Designing a minibinder against the ribonuclease VapC

The surface we are looking at, on the bacterial ribonuclease VapC, is built from helices, a strand and nearby loops. It offers a tryptophan and a tyrosine among charged side chains, along with backbone groups available for hydrogen bonding.

Here is the target: MIVLDTHIWVWWVNDDPALAREKKELLRANLDAGLGVSMISCWEVAKLVEKRRLALTVLVEAWLDAARASPGVYLLPLKPRIAAASTQLPQPFHNDPADQVIVATARRWDCPLATDDERILHYPHVKLAWPR

And here is our starting binder, 74 residues long: GEEEREELIRRGRAYLRERGIDPAYARLYVAVESGPKSIRETFEEFAAKMGVSEREVIHNQAKASALIDELLSQ

Predicted complex (target, then binder):
Amino acid sequence: MIVLDTHIWVWWVNDDPALAREKKELLRANLDAGLGVSMISCWEVAKLVEKRRLALTVLVEAWLDAARASPGVYLLPLKPRIAAASTQLPQPFHNDPADQVIVATARRWDCPLATDDERILHYPHVKLAWPR
Amino acid sequence: GEEEREELIRRGRAYLRERGIDPAYARLYVAVESGPKSIRETFEEFAAKMGVSEREVIHNQAKASALIDELLSQ
Repeated sequence: MIVLDTHIWVWWVNDDPALAREKKELLRANLDAGLGVSMISCWEVAKLVEKRRLALTVLVEAWLDAARASPGVYLLPLKPRIAAASTQLPQPFHNDPADQVIVATARRWDCPLATDDERILHYPHVKLAWPR
Repeated sequence: GEEEREELIRRGRAYLRERGIDPAYARLYVAVESGPKSIRETFEEFAAKMGVSEREVIHNQAKASALIDELLSQ
């Protein structure tokens, strides 16, 4: 399984050119192993739309229903153990609650995280799907 | 505790059986929730034990987990 951060998930679903072609090919090659998405990413998409930092062609709820139902995508629950771990990540880690939950999810699963966030790409305590 | 976990497994097995999901996934649910191993390792061991693919485990555990969460919310 590869765990996706929120922006990677949005770009994957929308076939957005912001996600490089070779990264799309890597994710496609891993559909059988599964693409995991944290429940917190659903909230983060809704917040980005609310703040006008993300524009969708449909209502956010319709987008979320379609995106979570995509072949090979699995919505990963925010279980209590992951929630607790998100506040106990090996330091230093930046103070972004959604990023903390996503990284804790990838660590709990022991699965690579797909992200383009430079702060996470430099974090040595999570497996990465691709290098900096 | 242990008694509460075994009761959850018993109720979970019955609930899954009624809905056409292999009752073995009830014990997997508890192992994922409270076990010492990573979820990936837990799924790998379960897949090997059941003679099924990891993809099948991921898919069926997603269904089973949702049903058991539903049961616990009643």

All the structures and binding effects here are computed predictions, with no laboratory measurement behind them.

The binder's second helix and the following loop meet target Lys79, Arg81 and Arg108. Its third helix lies against target Arg108 through Cys111, and its fourth reaches target Met1, Asp32, Tyr74 and Lys79. Each design is made from, and compared with, the best so far, which I call the baseline.

We begin with S38A, R40H, F43Y and A62L together, and predicted affinity is far lower. In the baseline, binder Arg40 hydrogen-bonds to the target backbone and forms a salt bridge with Asp110, while Phe43 rests on target Trp109. Binder Ser38 and Ala62 only graze the surface. The mutant cannot be placed reliably on the target. Losing the arginine is a plausible cause, but the mutations cannot be separated here.

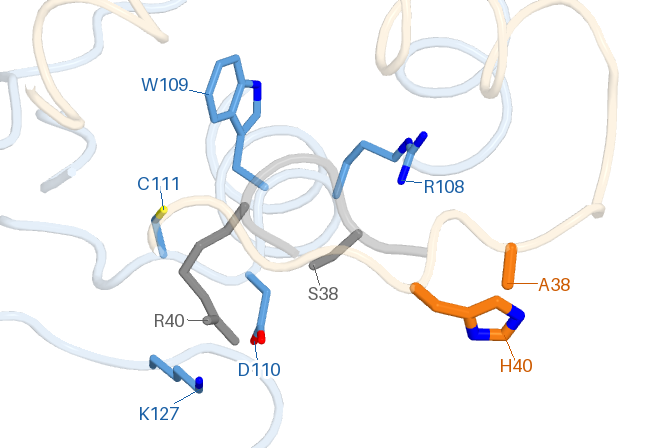
R40H and S38A overlaid on the baseline pose, with old side chains gray, new ones orange, and target Arg108, Trp109, Asp110, Cys111 and Lys127 blue. In every panel, a dashed line is a polar contact in that particular model; the text goes by what most predictions agree on, which may be fewer bonds.

K37I, in the loop before the binder's third helix, is expected to give a much weaker binder. Lys37 hydrogen-bonds to target Arg108 through its backbone, which isoleucine could also do, yet no dependable complex emerges. Perhaps this loop accommodates a branched, hydrophobic side chain poorly.

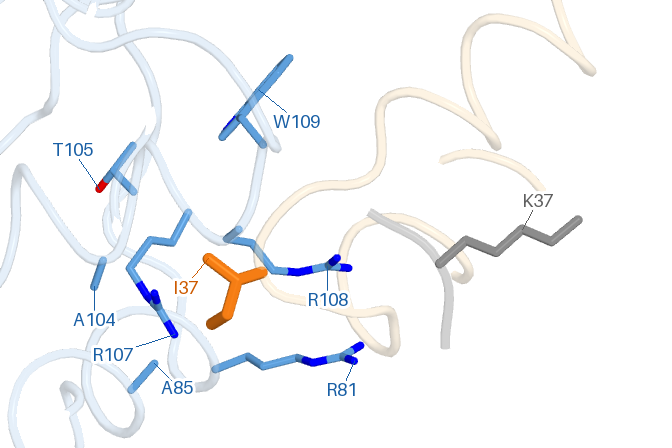
K37I overlaid on the baseline pose, near target Arg81, Arg108 and Trp109.

With I39M, at the start of the third helix, predicted affinity falls sharply. Binder Ile39 makes a main-chain hydrogen bond with target Arg108 and nestles against Arg108 and Trp109. With methionine, the docking becomes uncertain, suggesting that shape matters here as well as hydrophobicity.

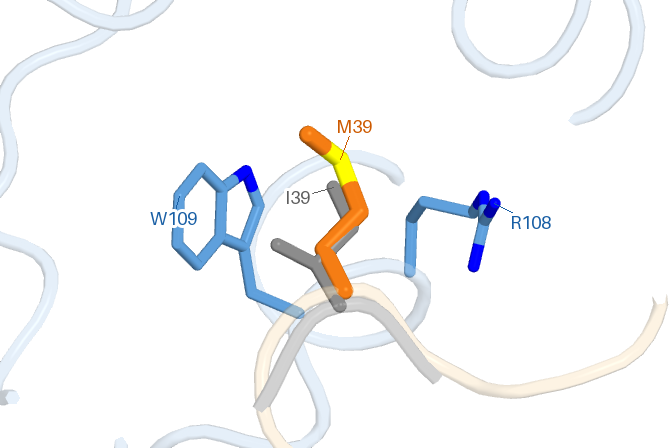
I39M beside target Arg108 and Trp109.

Back in the loop, K37R leaves predicted affinity about the same. Arginine preserves the backbone hydrogen bond to target Arg108 and, like lysine, is long, flexible and positive, which may be why it is tolerated. The baseline keeps lysine.

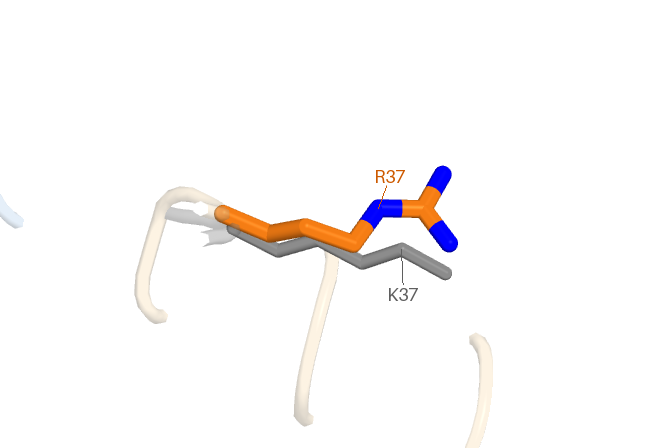
K37R, with no target residue close enough to draw.

Next comes I39R, and predicted affinity is much lower. Where isoleucine fitted against target Arg108 and Trp109, there is now no trustworthy arrangement. A positive charge probably sits badly beside the target's arginine, although the methionine result suggests that losing isoleucine's shape is damaging enough.

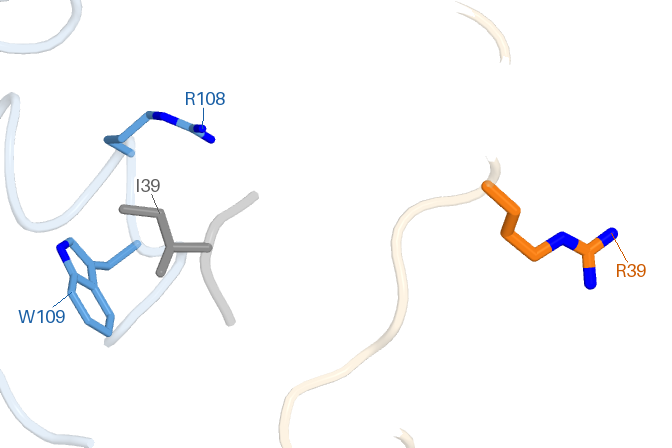
I39R overlaid on the baseline pose, beside target Arg108 and Trp109.

R11Q, in the first helix, makes essentially no difference to predicted affinity. Neither side chain has a lasting contact with the target, and the starting design remains our baseline.

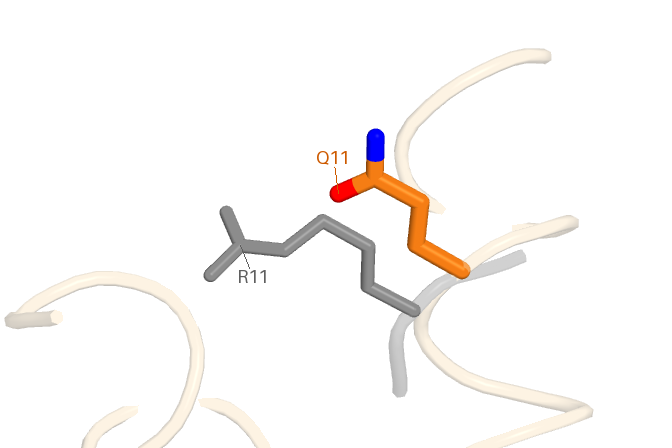
R11Q, with no target residue within drawing range.

Now take A62L alone, in the fourth helix: this design is expected to be a far stronger binder. Alanine hardly reaches target Tyr74, whereas leucine packs against it, probably filling a gap beside the aromatic ring. So this mutation, also present in our first design, is favorable without its earlier companions. This becomes the baseline.

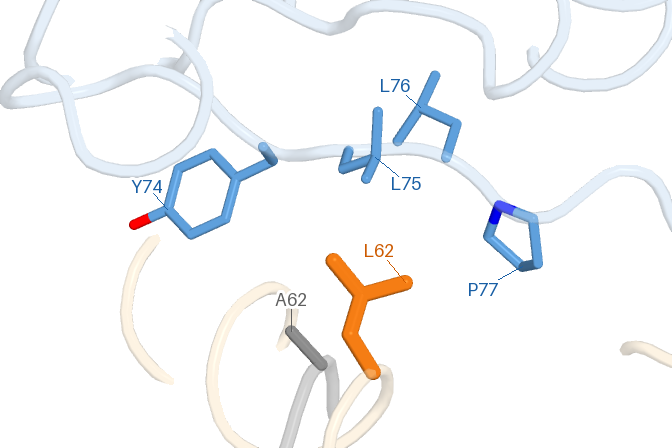
A62L beside target Tyr74, Leu75, Leu76 and Pro77.

Pairing I58F with D69A, both in the fourth helix, lowers predicted affinity greatly. Binder Ile58 lay against target Met1 and Tyr74, and Asp69 formed a salt bridge with target Lys79. The mutant has no clear binding position. Crowding by the ring, loss of the charge pair, or both could be responsible.

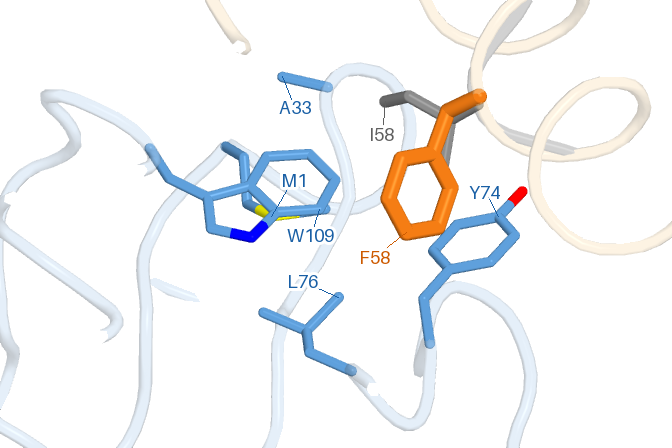
I58F overlaid on the baseline pose, near target Met1, Tyr74 and Trp109.

S65E, on the same helix, is expected to make a much weaker binder. Serine's hydrogen bond to target Lys79 becomes a salt bridge from glutamate. That sounds attractive, and the contacts do not explain the loss. An added charge pair is no guarantee of improvement.

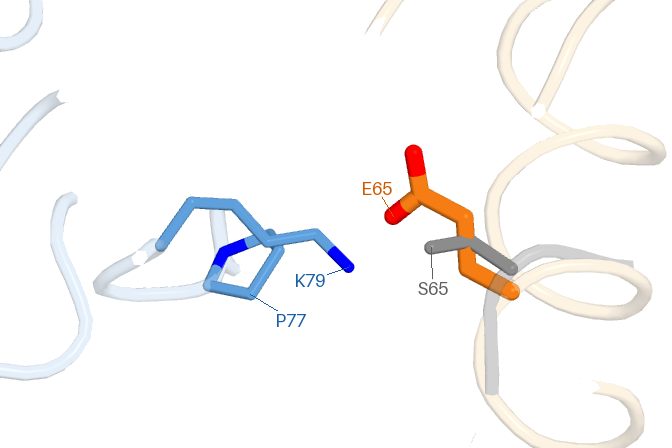
S65E beside target Pro77 and Lys79.

For I58K, predicted affinity is far below the baseline's. Isoleucine's packing with target Met1 and Tyr74 gives way to an uncertain complex. The likely lesson is that these largely nonpolar neighbors cannot repay the cost of stripping water from a charged group.

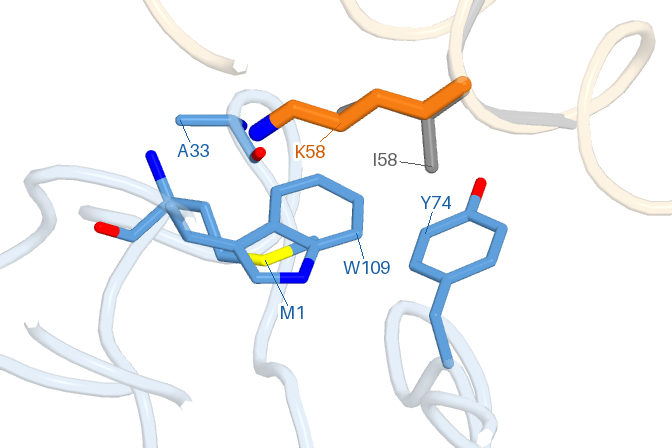
I58K overlaid on the baseline pose, near target Met1, Ala33, Tyr74 and Trp109.

Combining A14E, V32R, I39A and A48R gives much lower predicted affinity. Binder Ala14 and Ala48 had no persistent target contacts, but Val32 made backbone hydrogen bonds to target Arg81 and Arg108, and Ile39 leaned on target Arg108 and Trp109. No convincing placement remains. Trimming Ile39 is a reasonable suspect, though this design does not isolate it.

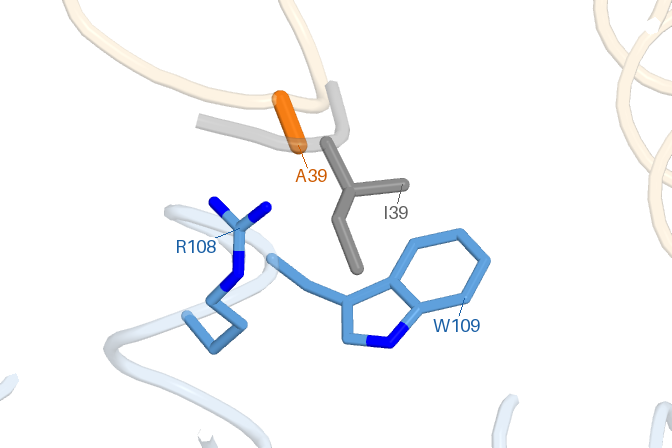
I39A overlaid on the baseline pose, beside target Arg108 and Trp109.

With S34F in the second helix and F43I in the third, predicted affinity is higher. Binder position 34 only brushes target Arg81 before and after, and Ile43 takes over phenylalanine's packing on target Trp109. A smaller aliphatic side chain may fit the tryptophan better, but either mutation could account for the gain. Both join Leu62 in the baseline.

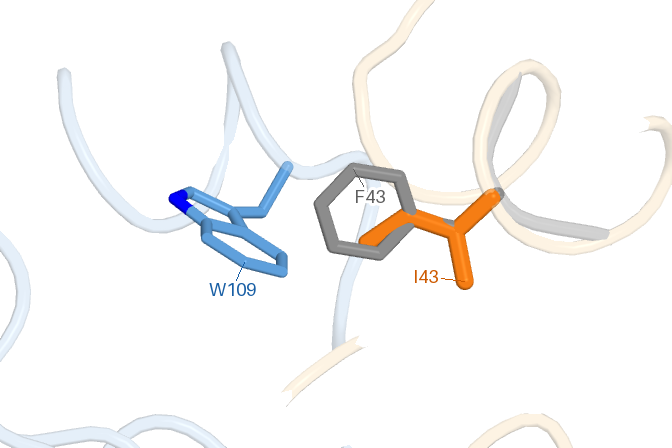
F43I beside target Trp109.

E33D, in the second helix, leaves predicted affinity roughly unchanged. The shorter aspartate keeps the packing and salt bridge with target Lys79, while the backbone hydrogen bond to target Arg81 disappears at little apparent cost. Glutamate stays.

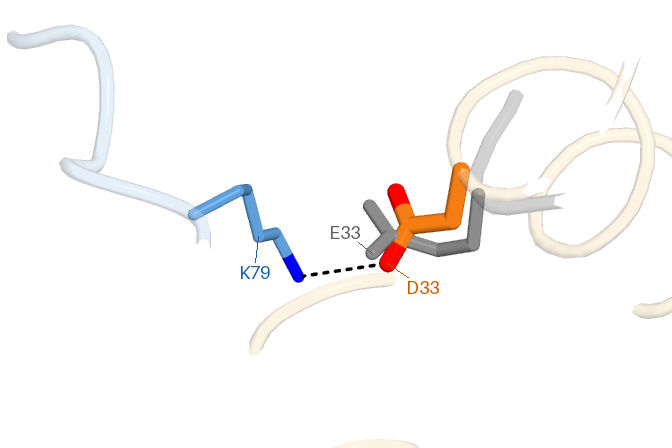
E33D beside target Lys79.

The design carrying F34Y, I43L, I58L and Q61E is expected to be a stronger binder. Binder Tyr34 still only skims target Arg81, Leu43 stays against target Trp109, and position 61 has no steady partner on the target either way. Binder Leu58 keeps target Tyr74 but trades Met1 for Trp109. Spanning both aromatic residues may help, although no single mutation can take the credit. All four enter the baseline.

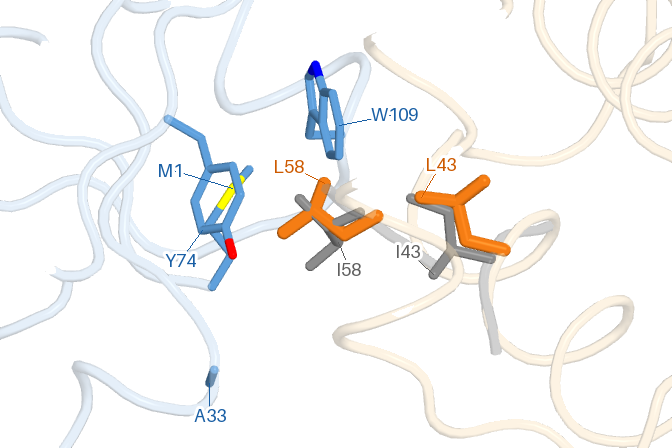
I58L and I43L near target Met1, Ala33, Tyr74 and Trp109.

Reversing one of those with Y34F has no appreciable effect on predicted affinity. Either ring makes only glancing contact with target Arg81, so the previous gain probably came from among the other mutations. The baseline retains tyrosine.

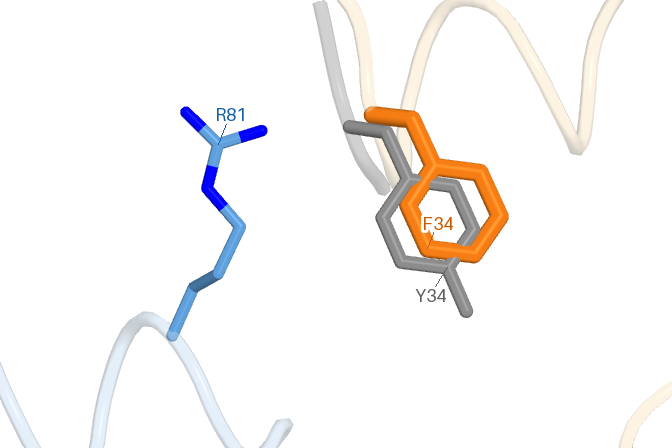
Y34F beside target Arg81.

V32W with G35Y sends predicted affinity far lower. Binder Val32 and Gly35 made backbone hydrogen bonds to target Arg108 and Arg81, respectively, and the mutant's position is unresolved. Large rings may crowd this helix end, or the loop may need glycine's backbone freedom.

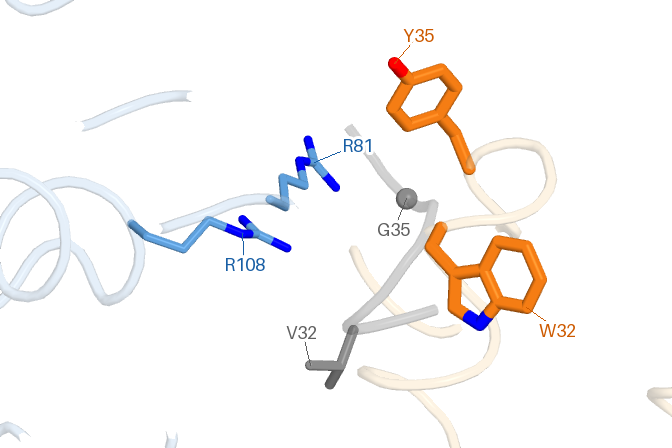
V32W and G35Y overlaid on the baseline pose, near target Arg81 and Arg108.

I39W together with H59W is expected to yield a much weaker binder. Binder Ile39 sat against target Arg108 and Trp109, while His59 scarcely met target Tyr74. With the tryptophans, no reliable complex is predicted. That fits the sensitivity of position 39, though H59W may contribute.

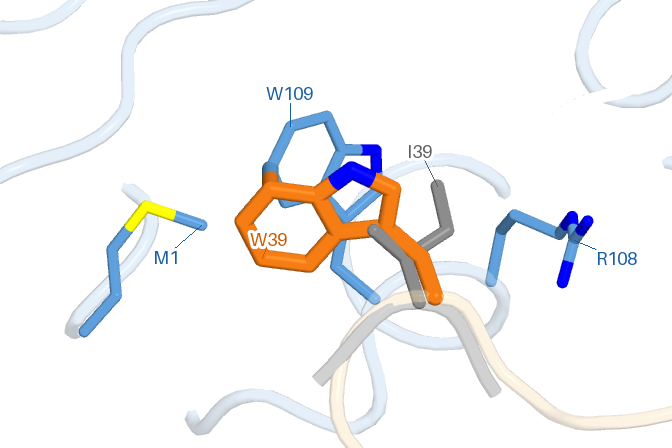
I39W near target Met1, Arg108 and Trp109.

The best design in this series therefore differs from the start by S34Y, F43L, I58L, Q61E and A62L. Its interface is confidently modelled, and its predicted affinity is far higher than the starting design's.

Its sequence is: GEEEREELIRRGRAYLRERGIDPAYARLYVAVEYGPKSIRETLEEFAAKMGVSEREVLHNELKASALIDELLSQ

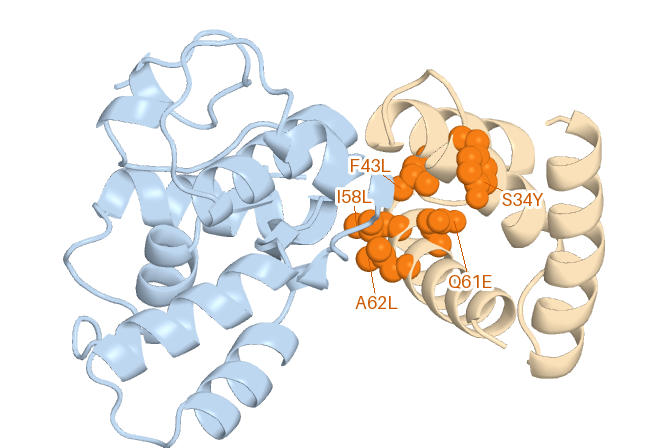
The whole final complex, with the target pale blue, the binder pale orange, and side chains that differ from the start as orange spheres.

So what does this target want? The predictions favor medium-sized aliphatic side chains over its aromatic residues: binder Ile39 and Leu43 against target Trp109, and binder Leu58 and Leu62 against both Tyr74 and Trp109. They also favor preserving the backbone hydrogen bonds from binder Val32, Gly35 and Lys37 to the target's Arg81 and Arg108, with arginine acceptable at position 37.

Around that core, the favored design pairs binder Arg40 with target Asp110, and binder Arg55 with target Asp32. It meets target Lys79 with Ser65, Asp69 and an acidic residue at position 33. On the binder, the predictions argue against replacing Ile39, or placing isoleucine at 37, lysine at 58 or glutamate at 65. Bulky rings at 32, 35 and 58 also look risky, though that evidence comes only from combined mutations.